Designing a minibinder against a chondroitin proteoglycan 4 domain-containing protein

Target sequence: MVDFLDTVDKQYKDFVQQVHEFLLQNRCRYNIKSAKSGYTASYVNQQNKRTIATFITRKSGMKLRLFPEHILQYQACLNTLPDNMKKDIKKASVCKRLVDPNACNPRCIKGYEFMMDNEVYQKCRYSAFQHAICDENNGFMMTLLEKEIEASKCA

Starting binder sequence: SFAGLSPAERAAERATLVAQHNEAVSIAERLRKEGKPENRAEIARQEDQMRLLRKLLRELAKQ

Predicted structure:
Amino acid sequence: MVDFLDTVDKQYKDFVQQVHEFLLQNRCRYNIKSAKSGYTASYVNQQNKRTIATFITRKSGMKLRLFPEHILQYQACLNTLPDNMKKDIKKASVCKRLVDPNACNPRCIKGYEFMMDNEVYQKCRYSAFQHAICDENNGFMMTLLEKEIEASKCA
Amino acid sequence: SFAGLSPAERAAERATLVAQHNEAVSIAERLRKEGKPENRAEIARQEDQMRLLRKLLRELAKQ
Repeated sequence: MVDFLDTVDKQYKDFVQQVHEFLLQNRCRYNIKSAKSGYTASYVNQQNKRTIATFITRKSGMKLRLFPEHILQYQACLNTLPDNMKKDIKKASVCKRLVDPNACNPRCIKGYEFMMDNEVYQKCRYSAFQHAICDENNGFMMTLLEKEIEASKCA
Repeated sequence: SFAGLSPAERAAERATLVAQHNEAVSIAERLRKEGKPENRAEIARQEDQMRLLRKLLRELAKQ
């Protein structure tokens, strides 16, 4: 915990700590890996054994990647996201497995299908919900994490 | 199939499917908030309806 936070730029520390504490309080475990571009901290929801979030360090700044396994249960929240987060979702790669069931790639993990602003999207699991950590986005990402934790409890 | 629909017919059909999808979302969210175990079957039916409607919307968009 403390060692990872020491590597995080000051502007991100409060949000990273907030997410960390929330996820640990809600039956998640985490793992930190060193990478050439910095650190990756991943959180695994112990109730379903699925990754729920990953902090990623990029040259442009730190990002949070969300894995909303139960997005369909709270997809209406997507309509309330700020424009830059909606833009991130729209420009994400299309999930080949969802678009063409016959497109078989053993390493392709099924992405997300959902509706946002009355449009249907089929987006890559790893790029669909990846957003910059900044004041504009942080509250909305926290809300999405809260929705996913709640959805996991009702499963 | 949606082949052969005019642009106006396509827009009307799309609006209908979107409205039906959003109604199913609203119903499922309300039932989940109530938290009653007896609502599980109805929630599942609404989720199946949402899946069908999204499939139809994708098919309509290909035309």

All structures and binding outcomes here are computer predictions, with nothing measured in the laboratory.

The first mutant combined H21->I, N22->F and R32->L in the binder's first helix, and it ranked far worse than the starting design. H21 had rested against the target's M115, N22 had hydrogen-bonded to target N118, and R32 had lain along target Q73. The mutant could not be placed reliably, perhaps because hydrophobic side chains cannot make the hydrogen bond that N22 had supplied.

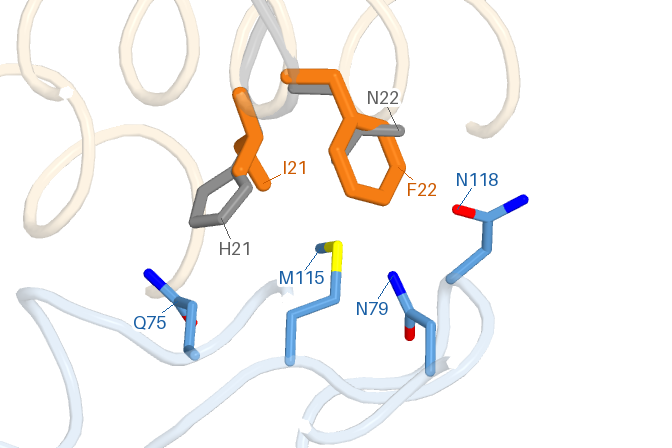
N22->F and H21->I are laid onto the earlier pose near target Q75, M115 and N118, with old side chains gray, new ones orange and target residues blue. Here and below, any dashes link polar atoms that lie close in one sampled model; only those that persist from model to model count as bonds in the text.

With N22->D, E47->V and R54->G, predicted binding was greatly reduced from the start, and no dependable pose emerged. Binder R54 had contacted target L72, E113 and V120, forming a salt bridge with E113. Glycine leaves that space empty and tends to destabilize helices, a plausible cause, although the swaps at the binder's contacts with N118 and Q73 may have contributed.

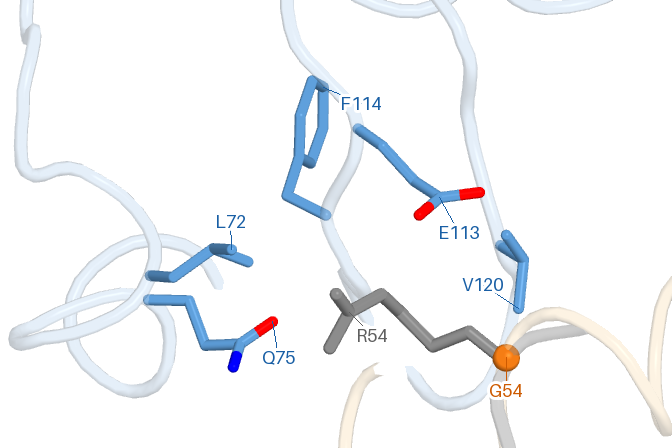
R54->G is laid onto the earlier pose beside target L72, E113 and V120.

A mutant carrying R45->K, R54->M and L56->Q scored above the starting design and became the current lead. Binder positions 45 and 56 made no lasting target contact before or after. M54 gave up the salt bridge but nestled against target E113, F114 and V120, suggesting that a flexible, nonpolar chain suited this patch. Elsewhere, binder H21 gained a hydrogen bond to target Q75, while binder E47 and M50 settled against target L72.

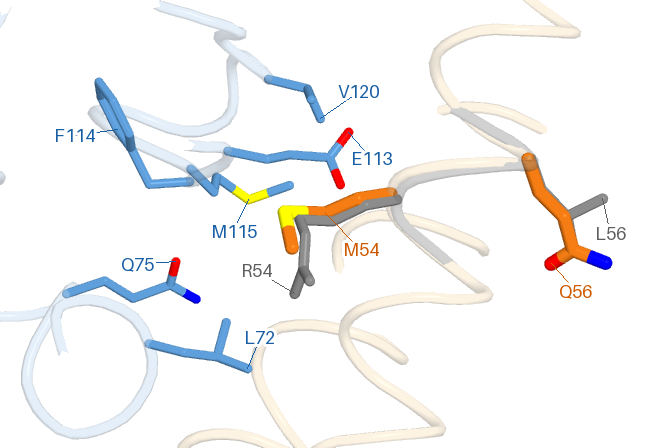
R54->M and L56->Q are shown with target L72, E113, F114 and V120.

Adding R14->K, M50->F and L57->F to the current lead made the modelled interaction much weaker. Binder K14 kept the salt bridge to target E119 but lost arginine's hydrogen bond to the N118 backbone. F50 still met target L72, and F57 reached M115 as well as V120, yet binder E47 and R51 came away from L72. The bulky rings may have disturbed the neighboring fit.

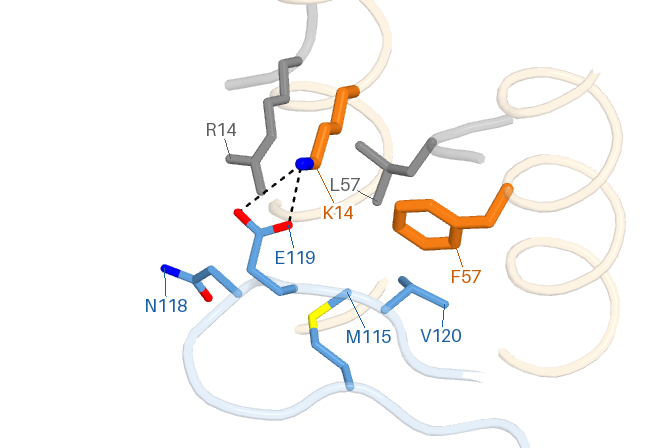
L57->F and R14->K are shown with target M115, N118, E119 and V120.

Next came R14->M, E29->D and R32->D, which ranked far below the current lead and left the pose uncertain. Methionine could replace neither of binder R14's polar links, to target N118 and E119. Aspartate at 32 was much shorter than the arginine that had met target Q73, while binder E29 had only grazed target A76.

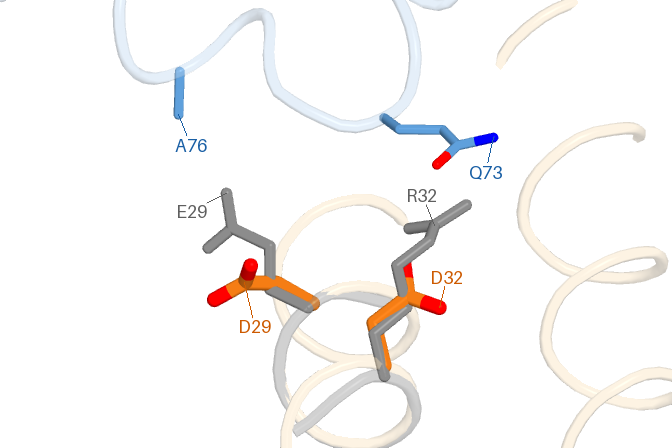
R32->D and E29->D are laid onto the earlier pose near target Q73 and A76.

Predicted binding also fell sharply for R14->D, R32->E and L57->A. The binder adopted a different pose, with D14 hydrogen-bonded to the backbone of target M1 and V2, E32 paired with target R27, and A57 just brushing V2. In the original site, an acid at 14 would have faced the acidic E119 and alanine would have covered less of V120, which may explain the move.

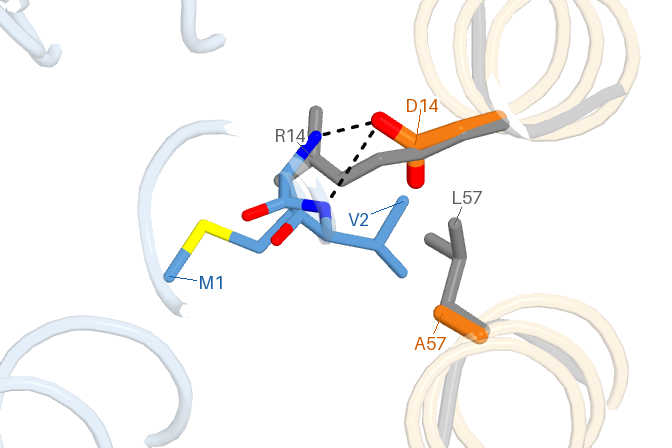
R14->D and L57->A appear near target M1 and V2, with the old binder laid onto the new pose.

The modelled interaction grew stronger with E13->R, N22->Q and R32->Q, and this mutant became the current lead, retaining K45, M54 and Q56. Binder position 13 stayed out of steady contact, and Q22 preserved the hydrogen bond to target N118. Q32 lay against target A151 and C154, whereas arginine had met Q73. Binder I43 now contacted Q73 and E47 hydrogen-bonded to it, while V25 met target Q75 and H21 lost its bond there. A shorter, neutral residue at 32 may have allowed this rearrangement, but no swap was tested alone.

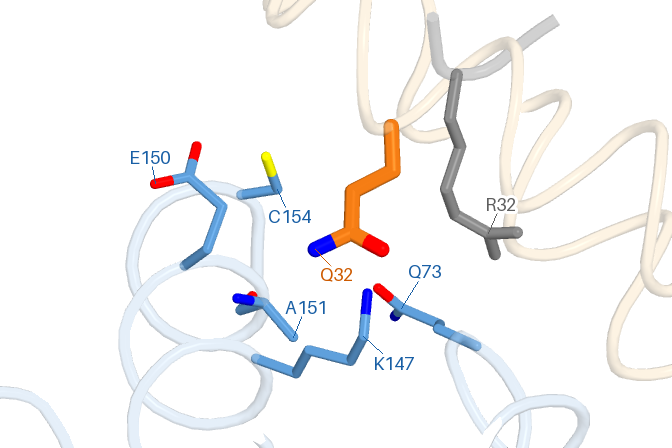
R32->Q is shown with target Q73, A151 and C154.

The combination of R40->M, M54->L and R58->E ranked worse than the new lead. Binder M40 touched target C154 and A155 but could not keep arginine's hydrogen bond to the C154 backbone. E58 remained against target V120 and Q122 without the salt bridge to E113. L54 added contact with target M115, so the mutant seemed to have traded polar links for less useful nonpolar contact.

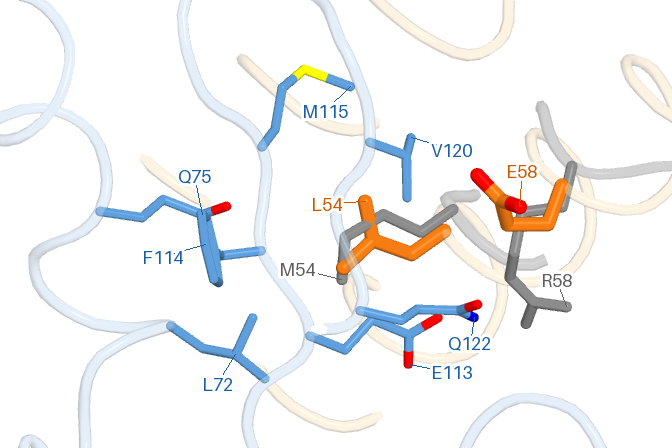
M54->L and R58->E are shown with target E113, F114, M115, V120 and Q122.

For E29->Q, M50->V and R58->Y, predicted binding was far lower, and the model found no convincing placement. Tyrosine lacked the charge that had paired binder R58 with target E113. Valine, short and less comfortable in a helix, may also have failed to reach target L72 as M50 had.

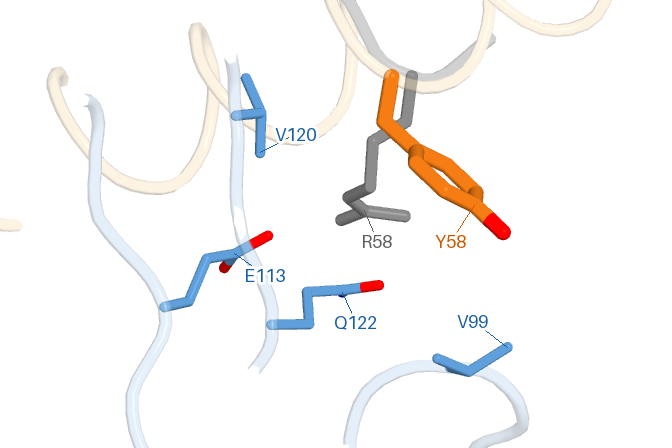
R58->Y is laid onto the earlier pose near target E113, V120 and Q122.

The mutant with E29->L, R51->I and M54->H scored far below the current lead, again without a trustworthy pose. Binder R51 had leaned on target L72, and M54 on E113, F114 and V120. A branched isoleucine and a rigid, polar histidine may have fitted poorly where long, flexible chains had been.

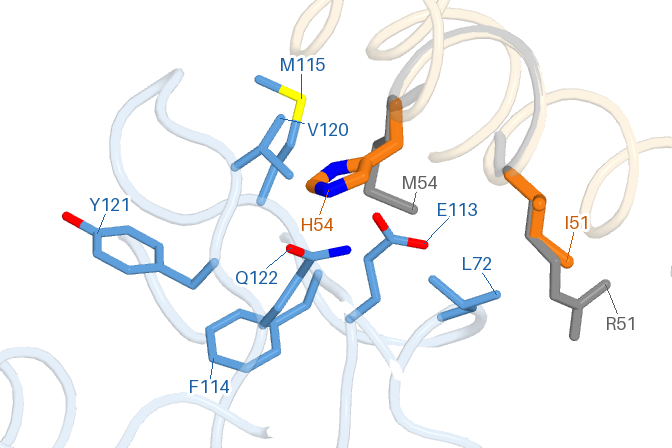
M54->H and R51->I are laid onto the earlier pose near target L72, E113, F114 and V120.

Swapping E29->R, R40->F and R58->K made the modelled interaction much weaker and the placement unreliable. Phenylalanine could not reproduce binder R40's hydrogen bond to target C154. Lysine kept the positive charge that had faced target E113, and binder E29 had only skimmed Q73 and Y74, so the old contacts did not fully explain so large a drop.

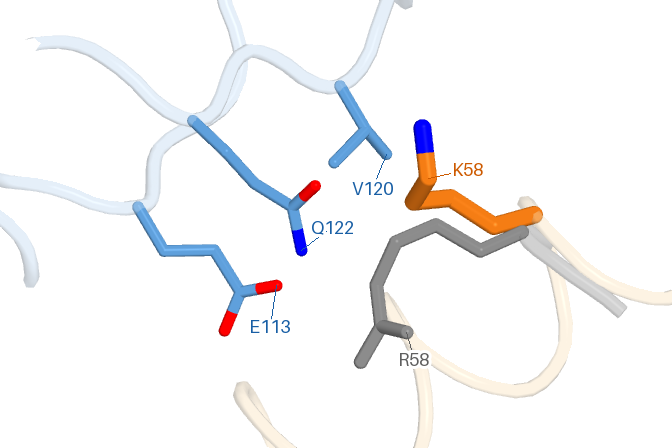
R58->K is shown with target E113, V120 and Q122.

E29->A, R51->Q and M54->F together ranked far worse than the current lead. Binder Q51 still met target L72, and F54 spread across L72, E113, F114, M115 and V120. However, binder L57 and R58 both lost their nonpolar contact with V120, and V18 left target N118. The ring may have propped the surfaces apart, showing how one residue can gain contacts while the interface suffers.

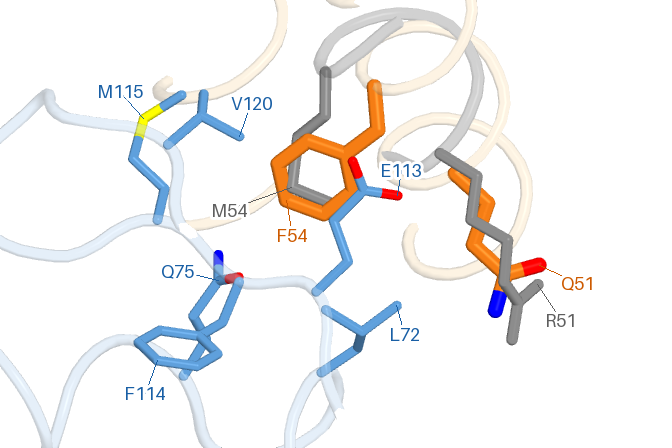
M54->F and R51->Q are shown with target L72, E113, F114, M115 and V120.

Predicted binding was reduced by R14->K, E29->D and R58->K, although every charge was conserved. Binder K58 kept the contacts with target E113, V120 and Q122, and D29 remained marginal. K14 again held target E119 but missed the N118 backbone. That pointed to a role for arginine's broad guanidinium group, which can serve an acid and a backbone carbonyl at once.

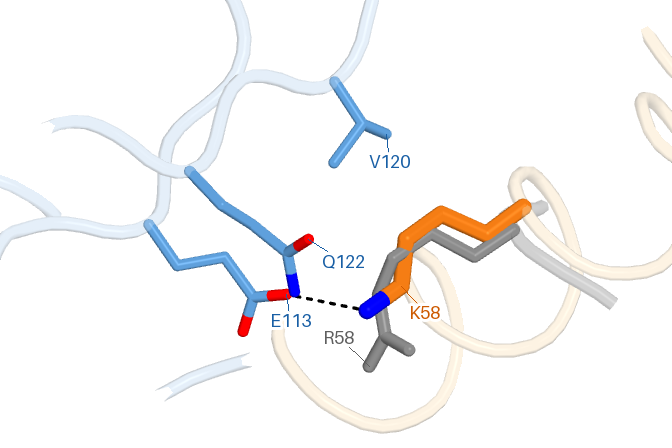
R58->K is shown beside target E113, V120 and Q122.

A mutant bearing V18->L, H21->Q and R58->E scored below the current lead. Binder L18 and Q21 kept their predecessors' contacts with target N118 and M115, but binder Q22 lost its hydrogen bond to N118. E58 gained a hydrogen bond to target Q122 while sitting close to E113, so a likely repulsion had replaced a salt bridge.

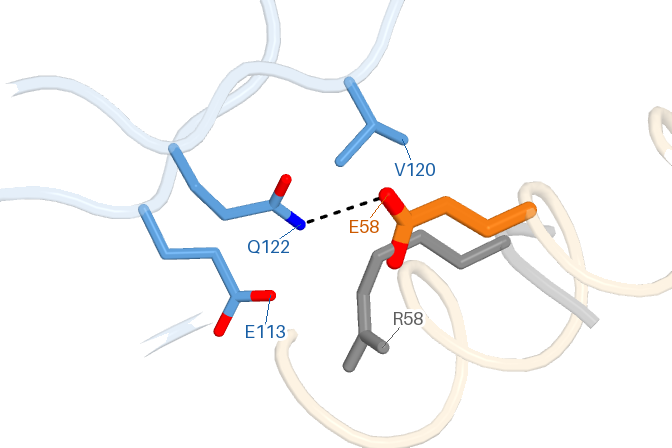
R58->E is shown with target E113, V120 and Q122.

With R14->L, E29->D and R58->H, the modelled interaction weakened greatly and no pose was dependable. Leucine and the mostly neutral histidine removed the binder's positive charges opposite target E119 and E113. The earlier mutant with the same D29 but lysines at 14 and 58 had fallen less far, suggesting that charge mattered at one or both sites.

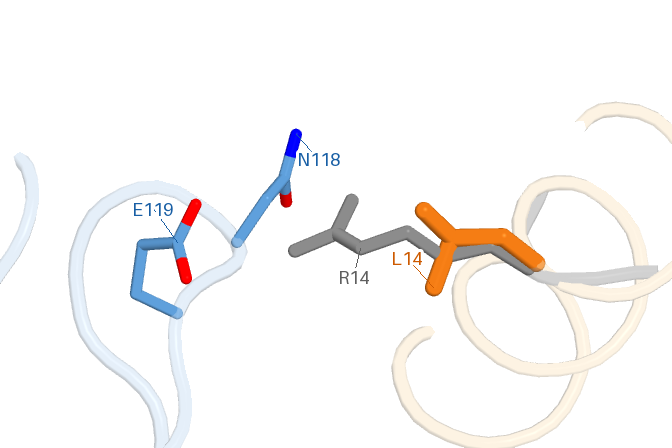
R14->L is laid onto the earlier pose near target N118 and E119.

The set E29->S, R40->M and M54->F ranked far below the current lead. Binder S29 hardly met the target, and M40 touched target C154 without hydrogen-bonding to it. F54 again reached target L72 and M115, and binder R58 again lost V120, supporting the idea that the ring crowded this patch. Binder Q32 also slipped off target A151, and V25 shifted from Q75 to A76.

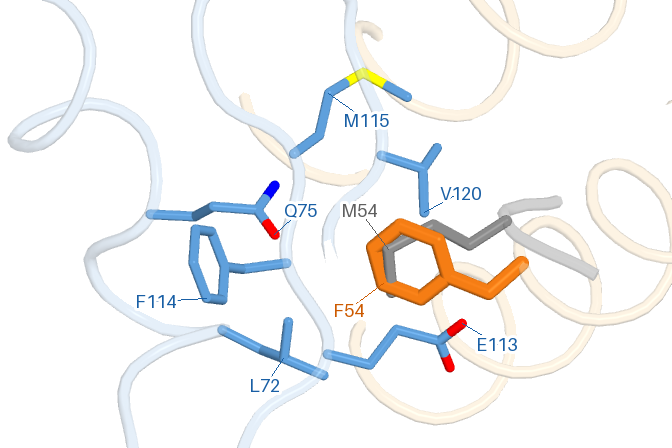
M54->F is shown with target L72, E113, F114, M115 and V120.

Introducing Q22->E, R30->K and M54->L reduced predicted binding. Binder E22 lost steady contact with the target, including the hydrogen bond to N118, perhaps because glutamate lacks the amide's donor group. Position 30 stayed uninvolved. As in the other L54 mutant, leucine reached target M115 while binder V18 left N118 and E47 left L72. Binder R58 also lost V120, and a regained bond from H21 to target Q75 did not compensate.

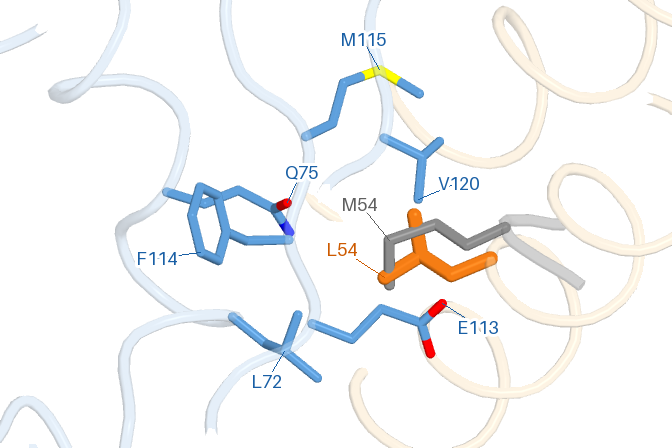
M54->L is shown with target L72, E113, F114, M115 and V120.

The mutant with Q32->R, E47->Q and L57->D scored far below the current lead and could not be positioned with confidence. Aspartate put a charge where binder L57 had covered the hydrophobic target V120. The other swaps altered the binder residues that had met target A151 and C154, and L72 and Q73, so the blame could not be assigned to one.

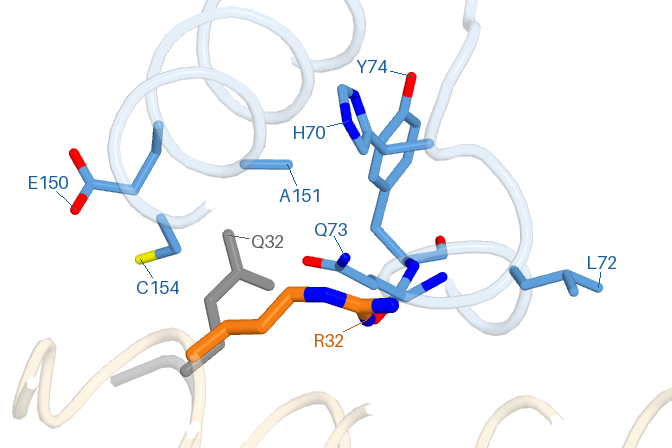
Q32->R is laid onto the earlier pose near target Q73, A151 and C154.

The best design overall carried E13->R, N22->Q, R32->Q, R45->K, R54->M and L56->Q. It ranked far better than the start, and its interface was predicted with confidence.

Final binder sequence: SFAGLSPAERAARRATLVAQHQEAVSIAERLQKEGKPENRAEIAKQEDQMRLLMKQLRELAKQ

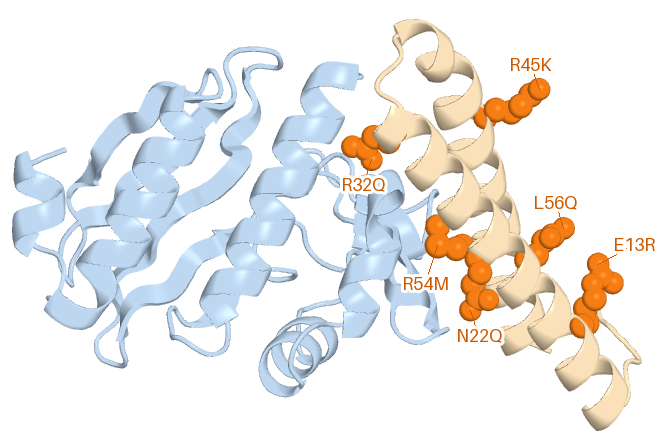
The whole final complex shows the target in pale blue and the binder in pale orange, with side chains that differ from the start as orange spheres.

Because swaps always came in groups, the lessons for single positions are inferences. On the binder's first helix, the predictions favor arginine at 14 to engage target E119 and the N118 backbone, and a neutral amide at 22 for N118. Glutamine at 32 suits target A151 and C154, while V18, H21 and V25 fill in against N118, M115 and Q75.

On the second helix, they favor flexible methionine at 54 and leucine at 57 over the target's V120 patch, with a positive residue at 58, preferably arginine, facing E113. Binder I43, E47, M50 and R51 cover target L72 and Q73, and R40 donates a hydrogen bond to the C154 backbone. The predictions argue against acids at binder 14, 22, 57 or 58, rings at 50, 54 or 57, and trading hydrogen bonds or salt bridges for extra hydrophobic bulk.